# Editing a nanobody against an Rrf2 family regulator

The target is an Rrf2 family transcriptional regulator from Flavobacteriaceae.

Target sequence: MFSKSCEYAIKVMAFIAFRQAKSKELIGLDPISEAIDSPKAFTAKILQQLTKAELLKSVRGRTGGFYLDQNREIVIADIVRAIDGSKILDGCLLGFGECQDENPCVLHHQIKKERSSLKNRLNSTDIYTIAKRVSRKKAYFKE

Starting nanobody, numbered sequentially along the chain: EVQLVESGGGVVQPGGSLRLSCVASRIISDDSWMAWYRQTPGNQRDWLATIFSGGRTKYADSVKGRFTVSRDNAKNTVYLQMNSLRPEDTALYYCRDLETGYWGQGTLVTVSS

Backbone model:
């Protein structure tokens, strides 16, 4: 359902939230790439997308890095929209496009209900909730 | 299911202080992550402060230096001490249990002369 980029974006955000809970130090690309077990180039693209979407902030320089802006609640749906776009949550599941009422597929109404339930869950799940739960299962992040 | 009950809201003059309380139905420990938010009509909830494991805290820039979040584990309570209040601090204030995602019902703070 979600792209690989989106899966890793959620991991990135959860890791940064987890580290912010323990320290004031900013976190650079290398620790993030290692923690989520993802190549640096791919991780860098994800960080750039998240920063462009204003879900992360960055500070340049030797002691710089990334951090979550806590001025607003960040939910999983925000990350999904930033990486995979609004259509994955609002569009037709079969093509991740738009279904038309005049030309509905057999699954149109059933998929609509299931997607509404998923959308509600993703809109209500704060990134810190994920980070906290992941932190209790140490195998999710590399040491 | 976790229930969170905020209290301590009220009417206060500019420059005044209030202490909000949030009592949780579950045991609160040094490993509990709890946060405060506020909301004005027609707007999204704004994050204010979080208290993390070991008592570490973070604050939104708009309240840093004026608000203090703290925790009393023996009372299962999280506090928000609000000082130097301004009219723009008028809002409905919520606590949130970040482990479970549950919200309190909110307590109203009105800052006016």

Every structure and binding outcome here is predicted by computation rather than measured.

## 1. What do Ile28Leu, Gly54Asn and Lys58Arg do to the starting design?

Predicted affinity increases, and all three edits carry forward. In CDR2, Lys58 rests against the target's Gln70, whereas Arg58 hydrogen-bonds to the target's Arg72 backbone and lies against its Tyr128. Arginine's flat, donor-rich tip suits both jobs. Positions 28 and 54 make no lasting contact before or after, so Arg58 is the likeliest contributor, though it is not tested alone.

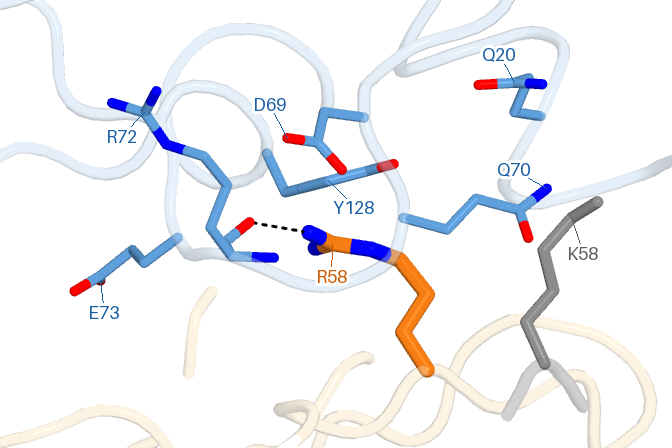
Lys58Arg, with the old side chain gray, the new one orange, and target residues including Gln70, Arg72 and Tyr128 blue. In every panel, a dashed line is a polar contact in that particular model; some don't hold up in repeat predictions, and the text doesn't count them.

## 2. How do Asp31Glu and Arg58Ile fare?

This variant greatly underperforms the best design so far in silico, with no reliable binding pose. Asp31 in CDR1 normally forms a salt bridge with the target's Lys132, and glutamate keeps the charge but moves it outward. Isoleucine cannot supply Arg58's hydrogen bond to the target's Arg72. Either change could be responsible.

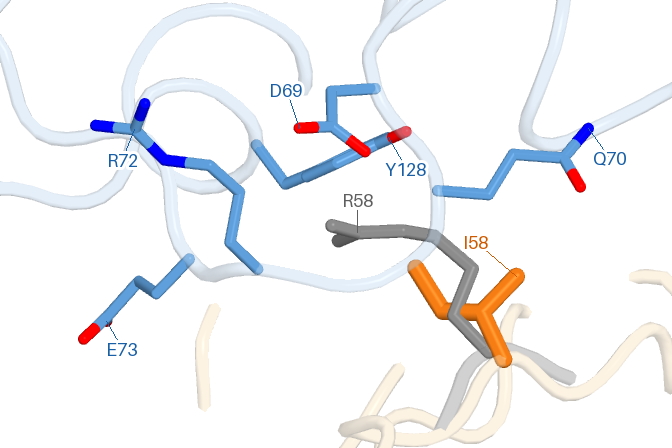
Arg58Ile laid onto the earlier pose, near target Gln70, Arg72 and Tyr128.

## 3. What if Arg58Ile comes with Arg96Gln and Leu98Phe?

The combination is computed to be highly unfavorable, and its placement is uncertain. Arg58's hydrogen-bonding tip is again removed. In CDR3, the shorter glutamine may miss the target's Ser124 backbone, which Arg96 reaches, while phenylalanine adds bulk where Leu98 only grazes the target's Tyr128 and Thr129.

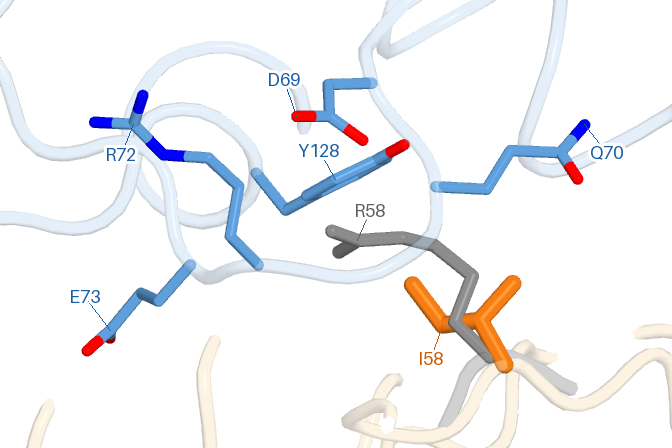
Arg58Ile superimposed on the earlier pose, beside target Arg72, Glu73 and Tyr128.

## 4. What follows from Asp31Glu and Glu99Thr?

Predicted affinity decreases sharply, and no dependable pose emerges. The binder's Asp31 and Glu99 pair with Lys132 and Arg136 on a positively charged target helix. Lengthening one acid and removing the other plausibly upsets that pairing.

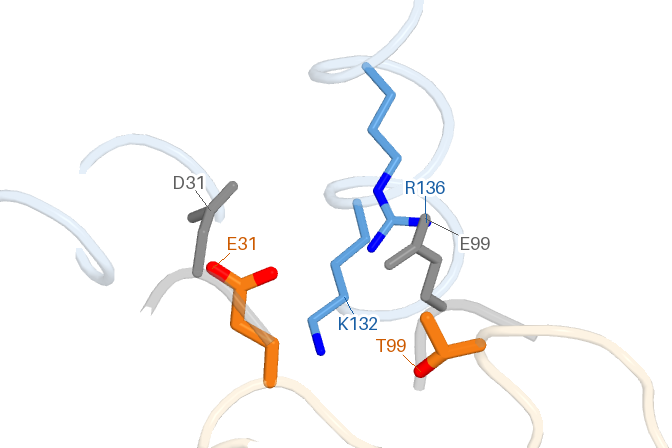
Glu99Thr and Asp31Glu with target Lys132 and Arg136.

## 5. How does CDR3 respond to Arg96Ser and Glu99Asp?

The pair is expected to enhance affinity greatly, and both edits are kept. Asp99 preserves Glu99's contacts, including the salt bridge to the target's Arg136. Ser96 gives up Arg96's hydrogen bond to the target's Ser124 backbone.

The binder's framework residue Arg45 now bonds to that backbone and forms a salt bridge with the target's Glu73, while the binder's Tyr37 stops leaning on Glu73. Removing one arginine may make room for a better-placed one, although neither edit is isolated.

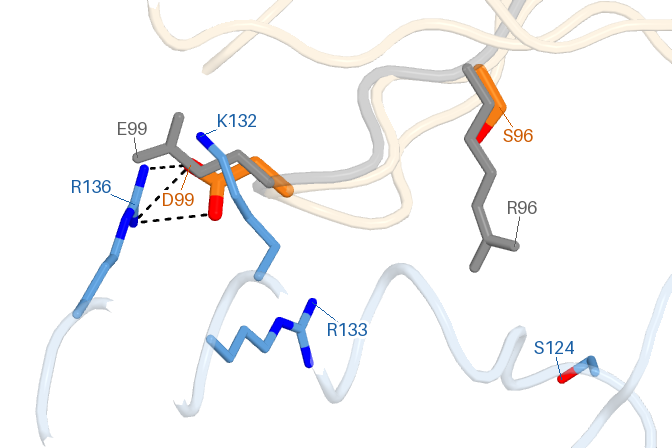
Glu99Asp and Arg96Ser with target Ser124, Lys132, Arg133 and Arg136.

## 6. What happens with Phe52Asn, Asn54Arg and Leu98Val?

These edits are predicted to be severely damaging, leaving the pose unresolved. In the best design so far, Phe52 covers the target's Ala21 and Tyr128, Asn54 now hydrogen-bonds to the target backbone at Ala21 and Lys22, and Leu98's backbone bonds to the target's Thr129. Losing the ring and lengthening residue 54 could both disturb the fit of CDR2.

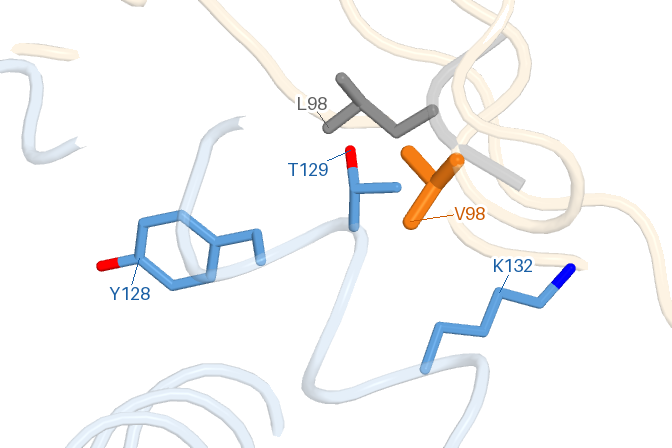
Leu98Val with target Tyr128, Thr129 and Lys132.

## 7. Where do Phe52Trp, Asp99Glu and Thr100Tyr lead?

They lead to a large drop in predicted affinity and no trustworthy pose. Glutamate has already fitted at position 99, so suspicion falls on the bulkier residues. Tryptophan may crowd the target's Ala21 and Tyr128, and tyrosine may disturb the bond from Thr100's backbone to the target's Arg133.

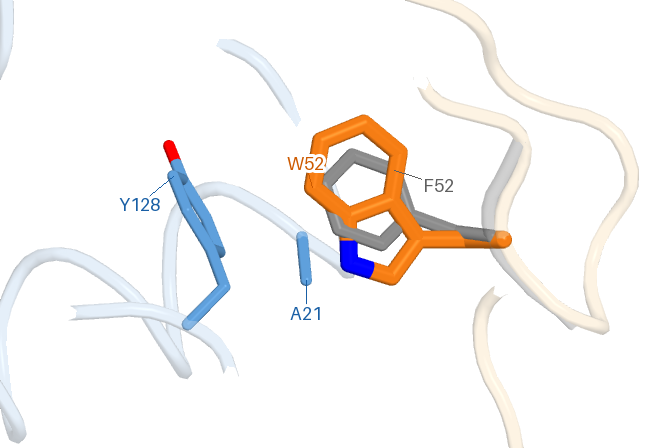
Phe52Trp laid onto the earlier pose, with target Ala21 and Tyr128.

## 8. What is the effect of Arg56Asn and Asp99Glu?

The edits are predicted to be tolerated, with about the same affinity, and are not kept. In CDR2, Asn56 retains a hydrogen bond to the target's Ala21 backbone but loses arginine's reach to Gln20, Ser23 and Lys24. Glu99 keeps the salt bridge to the target's Arg136 and also lies against it. The binder's Tyr37, Tyr59 and Thr100 lose hydrogen bonds, so the contacts alone do not explain the even result.

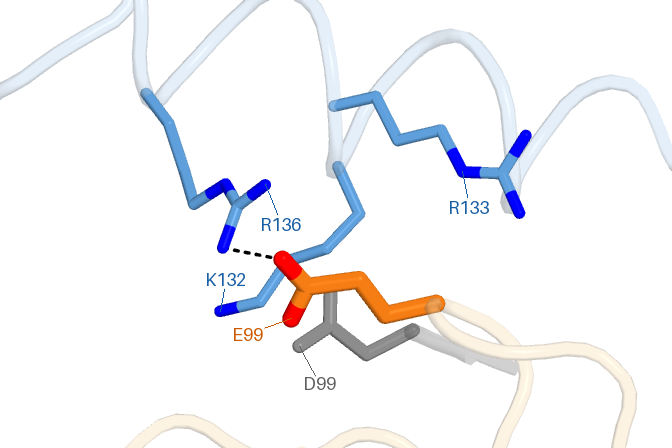
Asp99Glu with target Lys132, Arg133 and Arg136.

## 9. How does CDR2 take Asn54Asp and Arg58His?

The variant is computed to be strongly unfavorable and cannot be placed with confidence. Backbone carbonyls need hydrogen-bond donors, and aspartate lacks the one Asn54 offers the target's Ala21 and Lys22. Histidine is probably too short to reproduce Arg58's bond to the target's Arg72.

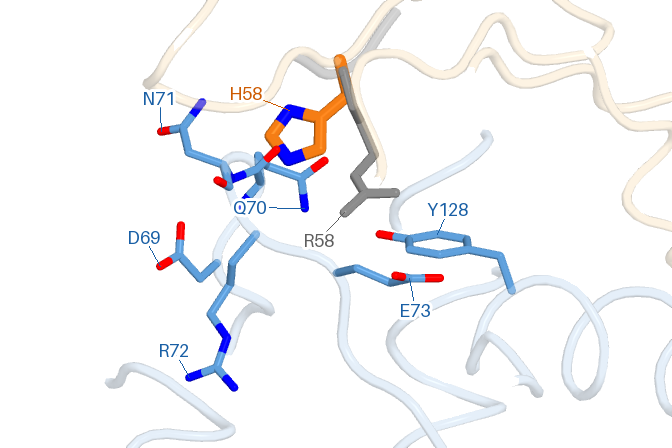
Arg58His overlaid on the earlier pose, near target Gln70, Arg72 and Tyr128.

## 10. What comes of Leu28Asp, Ser29Phe and Asp99Glu?

This variant outperforms the best design so far in silico, and all three edits carry forward. The longer Glu99 adds packing against the target's Arg136 while keeping the salt bridge, and Thr100's backbone loses its bond to the target's Arg133. CDR1 positions 28 and 29 make no persistent contact before or after. They might influence loop shape, but the source of the gain is unclear.

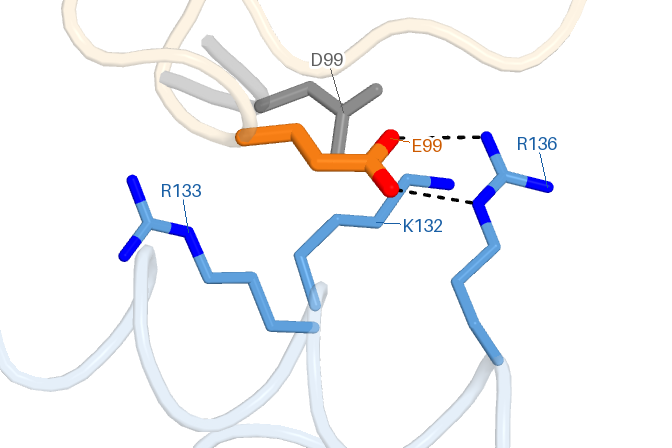
Asp99Glu beside target Lys132, Arg133 and Arg136.

## 11. What do Asn54Phe, Arg56Tyr and Thr100Ser bring?

They are expected to reduce affinity greatly. Asn54 and Arg56 normally hydrogen-bond to the target backbone from Gln20 to Lys22, and Thr100 brushes the target's Arg133. None of the replacements holds a stable contact, suggesting that aromatic rings are poor substitutes for these CDR2 donors.

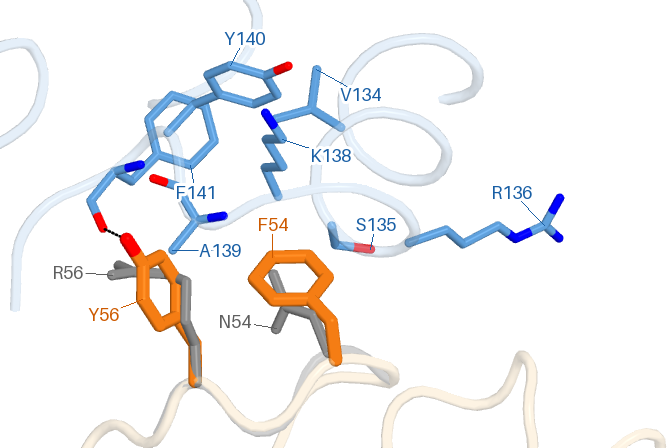
Arg56Tyr and Asn54Phe, with the old binder laid onto the new pose, near target Arg136, Tyr140 and Phe141.

## 12. How do Asn54Asp, Arg58Asn and Tyr59Phe compare?

Predicted affinity falls steeply, with no settled pose. Position 54 again loses its donor, and Asn58 has much less reach toward the target's Arg72 and Tyr128. Tyr59 bonds to the target's Asn71 through its own backbone, which phenylalanine retains, so the other edits seem likelier causes.

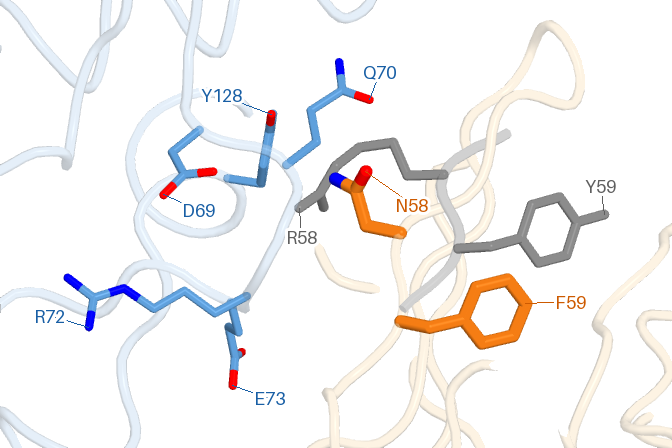
Arg58Asn and Tyr59Phe with target Gln70, Arg72 and Tyr128.

## 13. What about Trp33Phe, Leu98Tyr and Thr100Tyr?

In silico, the variant underperforms by a wide margin and lacks a credible pose. Trp33 in CDR1 spans the target's Phe18, Ala21, Tyr128 and Lys132, a surface that a smaller ring may cover incompletely. The two tyrosines could also shift CDR3, where Leu98's backbone bonds to the target's Thr129.

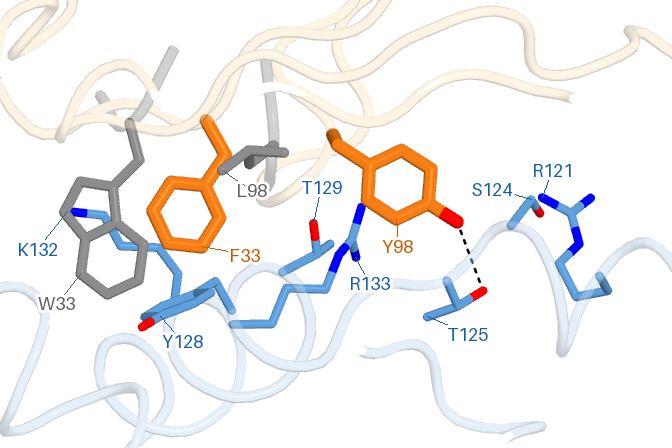
Trp33Phe and Leu98Tyr with target Tyr128, Thr129, Lys132 and Arg133.

## 14. What results from Asp31Tyr, Phe52Gly and Arg58Leu?

The set is predicted to be very damaging, and the binder's position is uncertain. The edits remove an acid paired with the target's Lys132 and Arg136, a ring against its Ala21 and Tyr128, and a donor to its Arg72 backbone. Their individual costs cannot be separated.

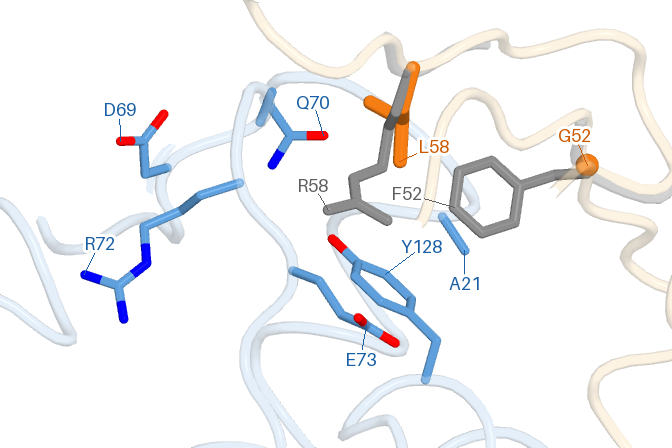
Arg58Leu and Phe52Gly laid onto the earlier pose, with target Ala21, Arg72 and Tyr128.

## 15. How do Arg58Lys and Glu99Thr behave together?

Computed affinity decreases greatly, without a reliable pose. Lysine keeps the positive charge, though in the starting design it lacks arginine's bond to the target's Arg72. Threonine cannot form Glu99's salt bridge with the target's Arg136. Since the starting design docks with Lys58, the lost acid may matter more.

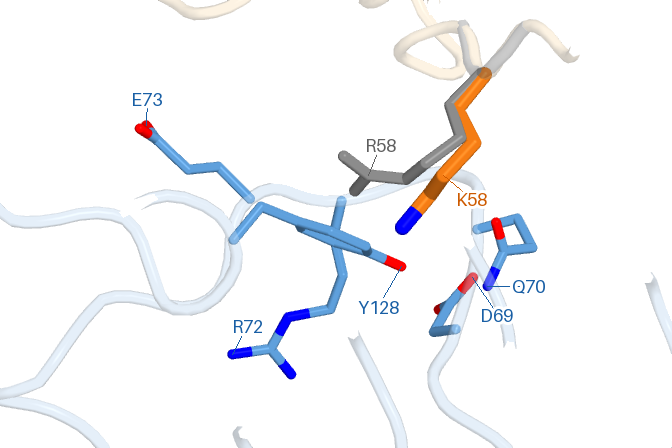
Arg58Lys placed on the earlier pose, near target Gln70, Arg72 and Tyr128.

## 16. What do Phe52Gly, Arg58Gln and Leu98Phe produce?

The result is computed to be highly unfavorable, with no convincing pose. Glycine leaves no side chain to meet the target's Ala21 and Tyr128, and glutamine may fall short of its Arg72. A ring at position 98 could also disturb the backbone bond to the target's Thr129.

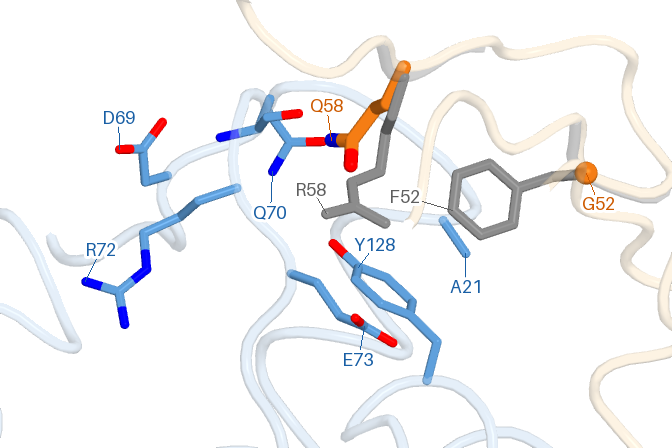
Arg58Gln and Phe52Gly laid onto the earlier pose, with target Ala21, Arg72 and Tyr128.

## The final design and what this target wants

The best design overall is variant 10, which differs from the start by Ile28Asp, Ser29Phe, Gly54Asn, Lys58Arg and Arg96Ser. Its predicted affinity is far higher, and its interface is modelled with confidence.

Final sequence: EVQLVESGGGVVQPGGSLRLSCVASRIDFDDSWMAWYRQTPGNQRDWLATIFSNGRTRYADSVKGRFTVSRDNAKNTVYLQMNSLRPEDTALYYCSDLETGYWGQGTLVTVSS

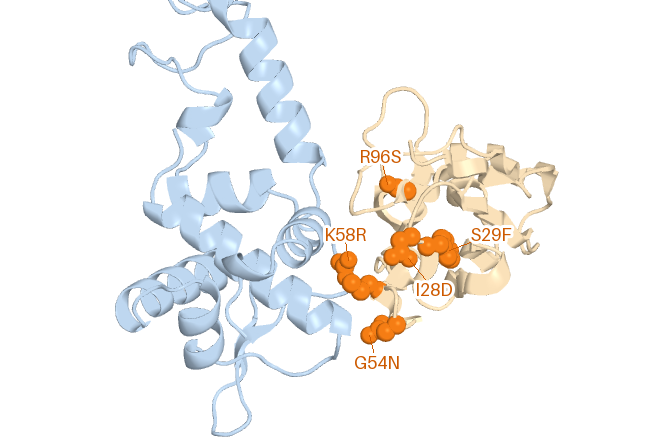
The final complex, with the target pale blue, the binder pale orange, and side chains that differ from the start as orange spheres.

The predictions favor an aromatic center, with the binder's Trp33 and Phe52 against the target's Ala21 and Tyr128. Around it, they favor hydrogen-bond donors that reach the target backbone: Asn54 and arginine or asparagine at position 56 near Ala21, and Arg58 at Arg72. The target's Lys132 and Arg136 are matched by binder acids, Asp31 and either glutamate or aspartate at position 99. A small serine at position 96 also appears to suit the interface.

The predictions disfavor variants that resize the central rings, remove these donors or acids, replace Arg58, or put rings at positions 98 and 100. Because those edits always come in combination, each warning is an inference about its position.